The starting design is a helical minibinder of 81 residues that rests three helices against an HPr family protein of the phosphotransferase system from Desulfomonile tiedjei. All structures and binding effects here are model predictions, so please don't take them as experimental results.

Target sequence: MILNYELLETKLTVSNELGLHARVATMMVQAMQNYSSQVTLVKDGVEVDARSVLGLLLLAATPGCEITVRAYGPDSEQAIQEISRLIQNEEPEKG

Starting binder: SEFKEDAAILLAGVIEYAKDLGISKEKIEQIKKVLAKFLKEGEEIDEEAKKLVREELKEKKGMSDEEVIRYVKKLKKEEEN

In silico complex, binder last:
Amino acid sequence: MILNYELLETKLTVSNELGLHARVATMMVQAMQNYSSQVTLVKDGVEVDARSVLGLLLLAATPGCEITVRAYGPDSEQAIQEISRLIQNEEPEKG
Amino acid sequence: SEFKEDAAILLAGVIEYAKDLGISKEKIEQIKKVLAKFLKEGEEIDEEAKKLVREELKEKKGMSDEEVIRYVKKLKKEEEN
Repeated sequence: MILNYELLETKLTVSNELGLHARVATMMVQAMQNYSSQVTLVKDGVEVDARSVLGLLLLAATPGCEITVRAYGPDSEQAIQEISRLIQNEEPEKG
Repeated sequence: SEFKEDAAILLAGVIEYAKDLGISKEKIEQIKKVLAKFLKEGEEIDEEAKKLVREELKEKKGMSDEEVIRYVKKLKKEEEN
């Protein structure tokens, strides 16, 4: 009966050493399949769907840049946590 | 070669999508530089990433796999001139 979800917004810094590159973008698209919320990422006035690999790559988010994540839906908190995990602290291991 | 055909497909797809969104030529050039750097450092192009790019190009631009490949070859030829 309740159909009104809260729009959640948070600012995240891309701290992954390689940025939002093809592997991270693919992982994000795949991860979002587990959520029902609508999720977008915003950088420099450009807003893209987190389920669009072309959109994610288009942001060209390098390490150190800031993005805004917007999520609306029943599992928006969990969706944002997953995105945060993928872009803030997902560094490849260095031998 | 540092750039494989697979990386060129991803780059071409992103450039086309950026044009559809009305992103300026100046920003597109910045995006190209960043993506070229990403693709060089990530030589192992995820097969799933390539599949997702091709699917999106088909859905958003109506491009088949053959058209994507042809477009990439056209872009490379223009850059060589």

The binder's first helix lays V14, Y17 and A18 over target L54, G55, L57 and L58, and the following loop puts I23 against target V46 and L58. On the second helix, K27 hydrogen-bonds to the backbone of target D44, while I31, V34 and F38 run along target L58, A60 and T62. The third helix sets E48 on target T26 and L52, V53 and L57 on target V53 and L54, with E56 hydrogen-bonding nearby.

Step 1 is F38Q, and this form of the binder is predicted to grip the target more tightly. The phenylalanine only leans on target T62, whereas the glutamine hydrogen-bonds to the backbone of target L18 and A61 and packs against H21. Exposed loop backbone offers polar partners that an amide can use and a phenyl ring cannot, which likely explains the gain. Binder K60 also picks up a hydrogen bond to target S52. This variant becomes the current lead.

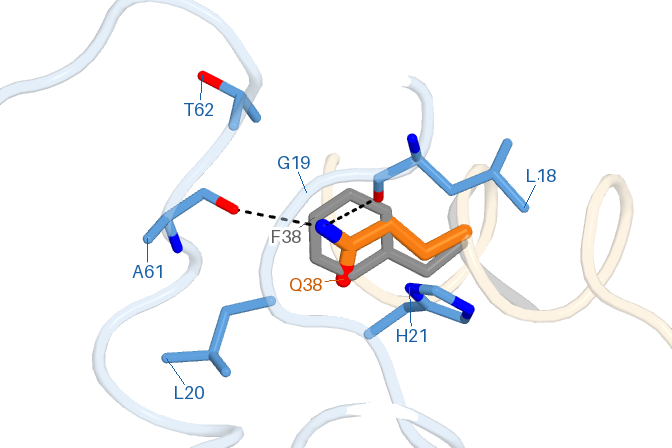
F38Q near target L18, H21, A61 and T62, with the old side chain in gray, the new one in orange and target residues in blue. Each close-up shows one of several predicted models, with close polar atoms joined by dashes; the description keeps to bonds found in a majority of the models.

Step 2 tries A49I, and binding in the model stays about the same. The alanine only grazes target T26, while isoleucine reaches target A22 and V53, and the K60 hydrogen bond disappears. The added packing brings no clear net benefit, so A49 stays.

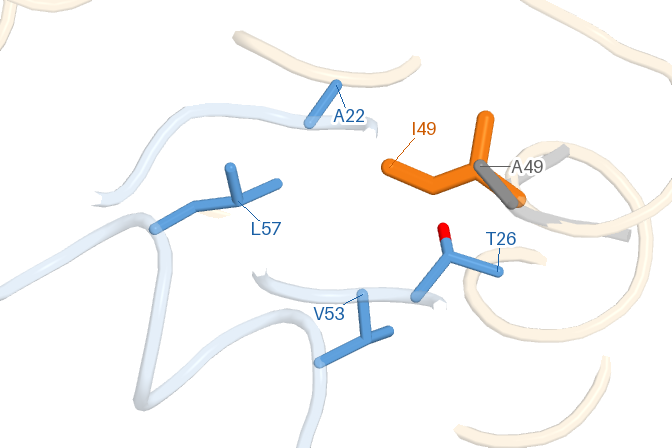
A49I with target A22, T26, V53 and L57.

Step 3 combines Y17A and Q38S. Should the binder carry both, its affinity is expected to fall. The tyrosine covers target L54, G55 and L58, but alanine hardly reaches the leucines. Serine seems too short to reproduce the glutamine's backbone bonds. New contacts from binder L21 to target L58 and from binder E43 to target H21 and A22 apparently don't compensate. Either substitution could be responsible.

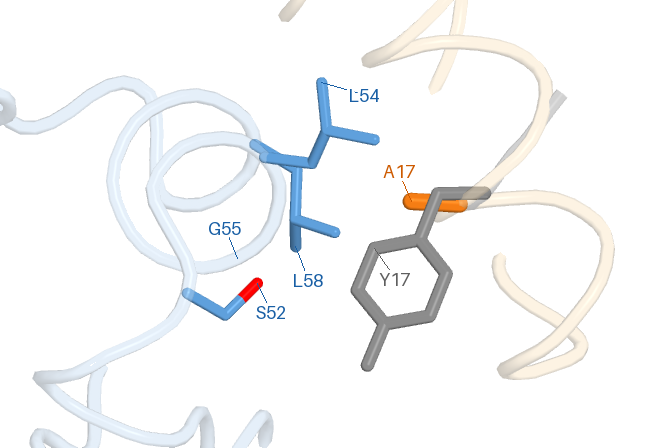
Y17A with target S52, L54, G55 and L58.

Step 4 is Q38G alone, which our model suggests hinders recognition of the target. Glycine keeps neither the bonds to target L18 and A61 nor the packing on H21, and the K60 bond goes too. This supports the idea that the glutamine contributes something beyond getting phenylalanine out of the way, though glycine may also loosen the helix.

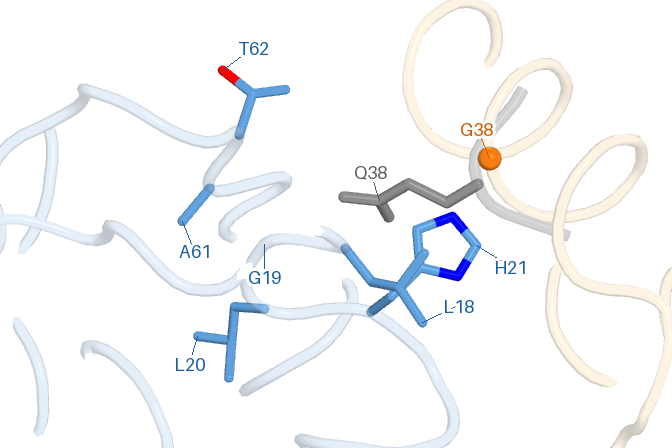
Q38G beside the target's L18 to H21 loop, A61 and T62.

Step 5 gives the L10F form, predicted to hold the target less tightly. Leucine just brushes target A22 and L57, and phenylalanine packs against both, while the K60 bond is lost. The contacts don't really explain the decline. Perhaps a rigid ring is awkward in this space.

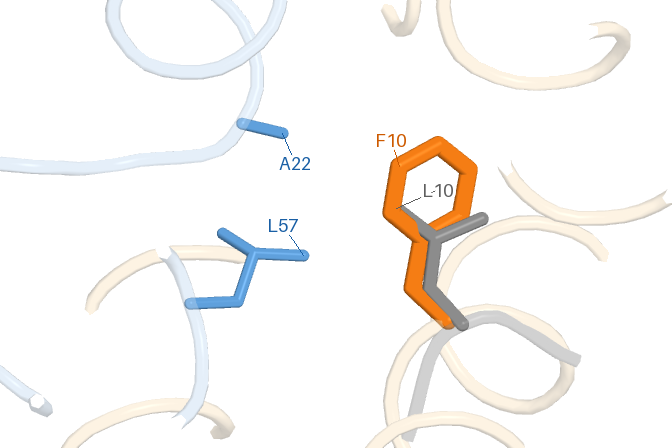
L10F with target A22 and L57.

Step 6 pairs G13A with E56M, and for this variant predicted binding deteriorates. Alanine adds packing on target L54, and binder A49 settles onto target T26. Methionine also touches L54, but cannot make the glutamate's hydrogen bonds to target S52 and the backbone of target V53 and L54. Binder V34, L57 and K60 lose contacts as well. I suspect the missing glutamate, although the pair doesn't isolate it.

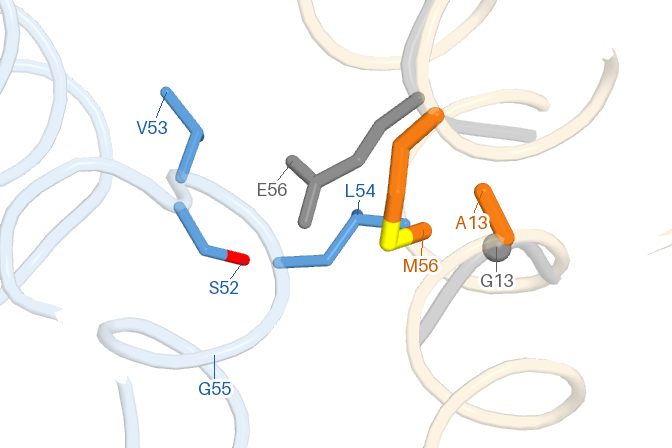
G13A and E56M with target S52, V53, L54 and G55.

Step 7 brings in L10Y and A18L, and with these the computed affinity drops sharply. Tyrosine packs on target A22 and L57, just as phenylalanine does. Leucine at 18 keeps the alanine's contact with target L58, and binder L35 gains one with target A60. Nothing in those contacts accounts for so large a loss. Crowding from two enlarged side chains is plausible but unproven.

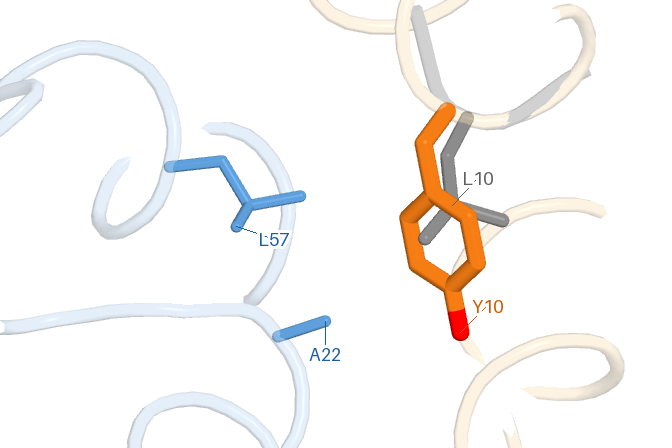
L10Y with target A22 and L57.

Step 8 is A49Q with L52G, which the model suggests impairs recognition. The glutamine packs on target A22 and T26 and hydrogen-bonds to T26. Glycine, however, gives up the leucine's packing on target T26, V29 and V53, and binder E48 and K60 lose their contacts. Removing a hydrophobic side chain and putting flexible glycine in a helix may outweigh the new bond.

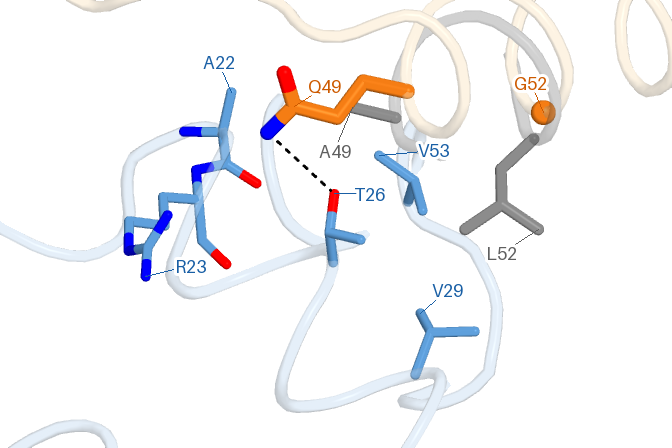
A49Q and L52G with target A22, R23, T26, V29 and V53.

Step 9 makes the V14L and Q38M form, whose predicted grip is far weaker. The model finds no reliable placement for it, so there are no new contacts to read. In the current lead, V14 sits against target L57 and L58, where a longer side chain might not fit, and methionine lacks the amide that Q38 uses on the target backbone. The two effects can't be separated.

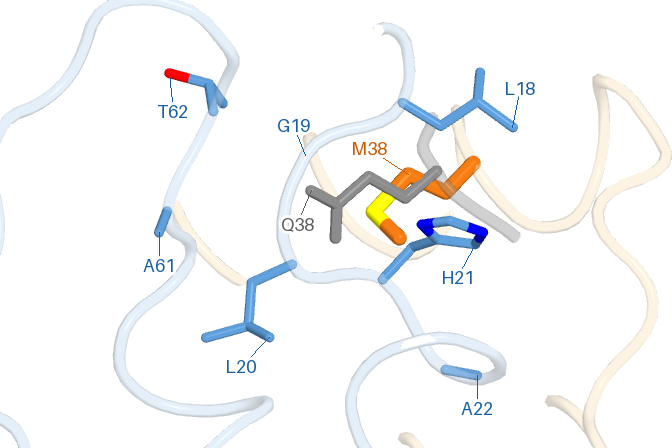
Q38M near target L18, H21, A61 and T62, with the variant overlaid on the earlier design's pose.

Step 10 tests L57P with K60M, and for this variant binding probably worsens. Proline still touches target L54, but methionine cannot keep the lysine's bond to target S52. Binder E48 also comes off target T26, and binder L52 off target V29. Since proline disrupts helical hydrogen bonding, those losses could reflect a distorted third helix.

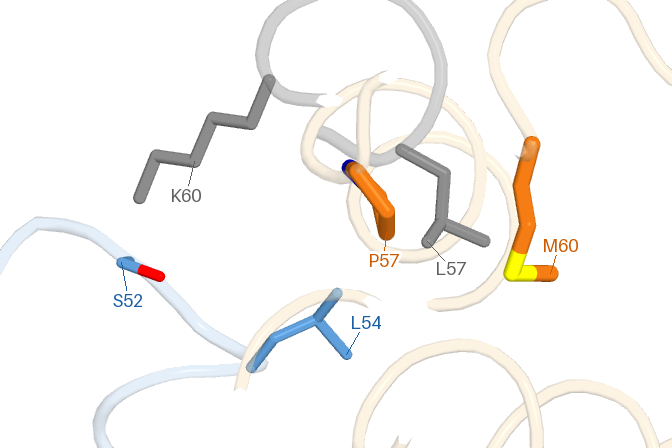
L57P and K60M with target S52 and L54.

Step 11 is Q38V, and a binder carrying it is expected to lose a great deal of affinity. Valine keeps the packing on target H21 but makes neither backbone bond, and the K60 bond is absent. Touching the histidine is evidently not enough. The contacts don't show why the loss exceeds that with glycine, though a branched, nonpolar group may sit badly against polar backbone.

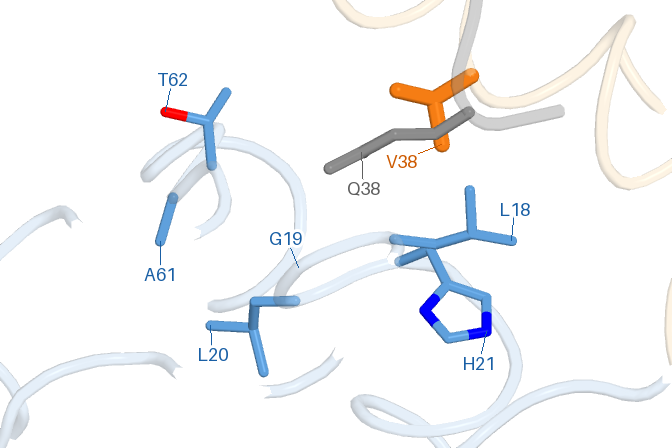
Q38V with target L18, G19, L20, H21, A61 and T62.

Step 12 is E56K, which our model suggests hampers recognition. The glutamate accepts hydrogen bonds around target S52, V53 and L54, at the start of a helix where backbone NH groups are exposed. Lysine is a positively charged donor, and it makes no lasting contact. Binder E48, L52 and L57 lose packing too, suggesting that E56 helps seat the whole third helix.

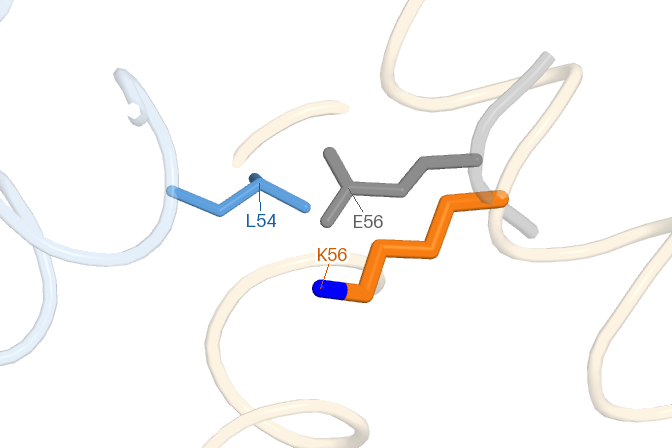
E56K near target L54, with the old binder overlaid on the new pose.

Step 13 joins I31W to A49Q, and this form is predicted to grip much less tightly, with no trustworthy bound arrangement. Isoleucine fits against target L58 and A60, where tryptophan may simply be too big. A49Q does allow a bound pose in step 8, which makes the tryptophan more suspect, but neither substitution is tested alone.

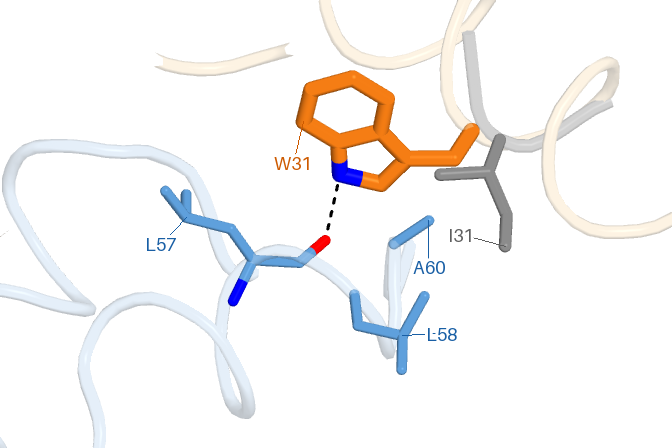
I31W with target L57, L58 and A60.

Step 14 combines G13L and E66K, and for this variant modelled binding improves. Glycine scarcely meets target L54, whereas leucine packs against it. Binder V14 also reaches L54, and binder E48 and A49 gain packing on target Q30 and T26 respectively. Binder L57 leaves target L54, and the K60 bond goes, so that bond looks dispensable.

Position 66, on the fourth helix, has no steady target contact either way. Better burial of target L54 is the natural reading, consistent with step 6 if E56M causes that loss, but an indirect effect of E66K can't be excluded. Both substitutions go into the current lead.

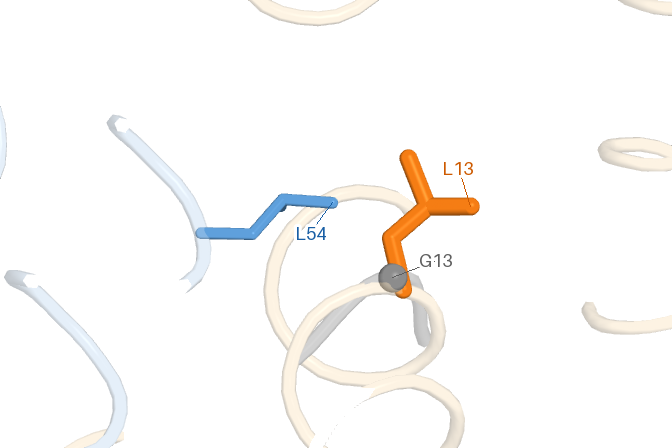
G13L with target L54.

Step 15 introduces L10P and I31E, and with both the affinity is predicted to fall steeply. Proline loses the leucine's packing on target L57 and may bend the first helix. Glutamate keeps touching target A60 and forms a salt bridge with target K43, but it abandons L58 and lies near the like-charged D44. Elsewhere, binder Y17 bonds to target S52, binder L35 shifts from target L57 to L58 and A60, V14 leaves target L54, and Q38 loses its bond to target L18. The salt bridge doesn't rescue this rearranged interface.

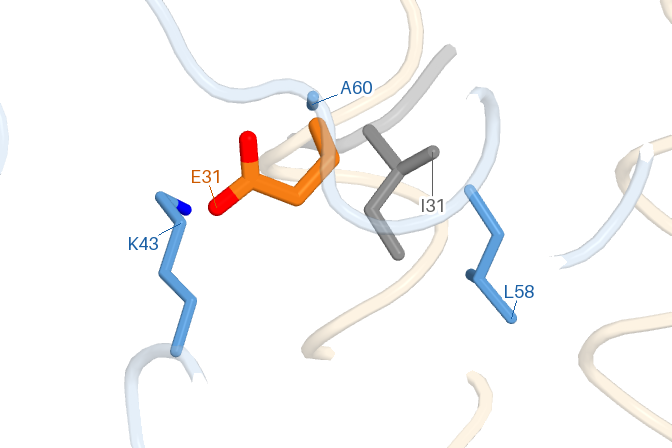
I31E with target K43, L58 and A60.

Step 16 is A8K, which the model suggests has little effect on recognition. Neither side chain makes steady contact with the target. A salt bridge appears between binder E43 and target R23 without a clear benefit, and the current lead stays as it is.

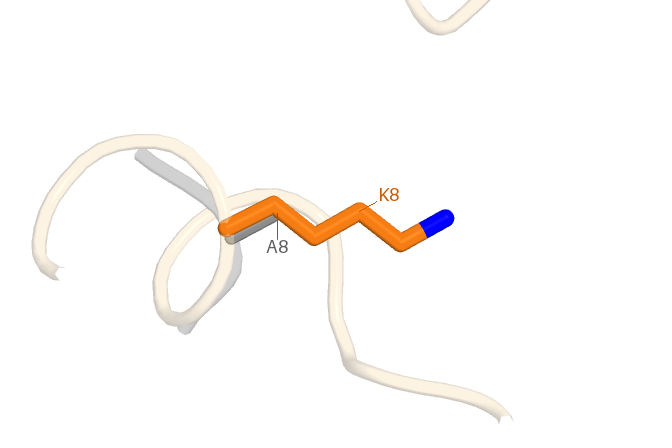
A8K, with no target residue close enough to be drawn.

The best design overall carries F38Q, G13L and E66K. It is predicted to bind far better than the starting design, and its interface is modelled with confidence.

Final binder: SEFKEDAAILLALVIEYAKDLGISKEKIEQIKKVLAKQLKEGEEIDEEAKKLVREELKEKKGMSDKEVIRYVKKLKKEEEN

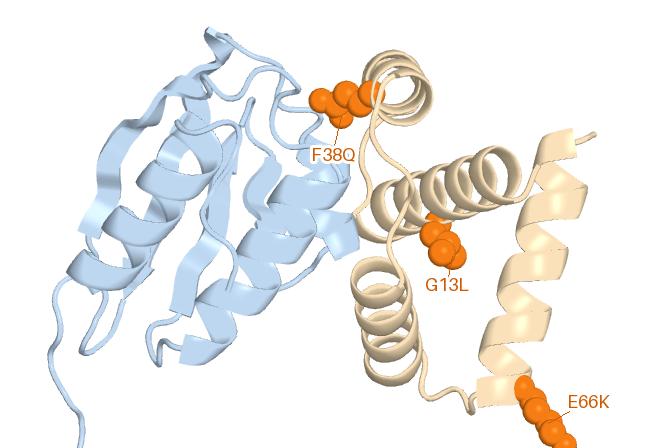
The final complex, with the target in pale blue, the binder in pale orange and the side chains that differ from the start as orange spheres.

What the predictions favor against this target is close hydrophobic cover of its L54, L57 and L58, supplied by binder L10, L13, V14, Y17, I31 and L35. Binder V34 extends that cover to target A60 and T62, and L52 and V53 handle the area around target V29, V53 and L54. Two polar side chains flank the patch, both bonding to target backbone: glutamine at binder 38 for target L18 and A61, and glutamate at binder 56 for target V53 and L54, along with the S52 it also bonds to.

The predictions argue against replacing either of those polar residues, and against an aromatic ring at binder 10. On weaker evidence from paired substitutions, they also disfavor more bulk at 14, 18 or 31, a charge at 31, trimming Y17 or L52, and proline in the contacting helices. Binder positions 8 and 49 tolerate lysine and isoleucine respectively, but extra contacts alone are no guarantee of better predicted binding.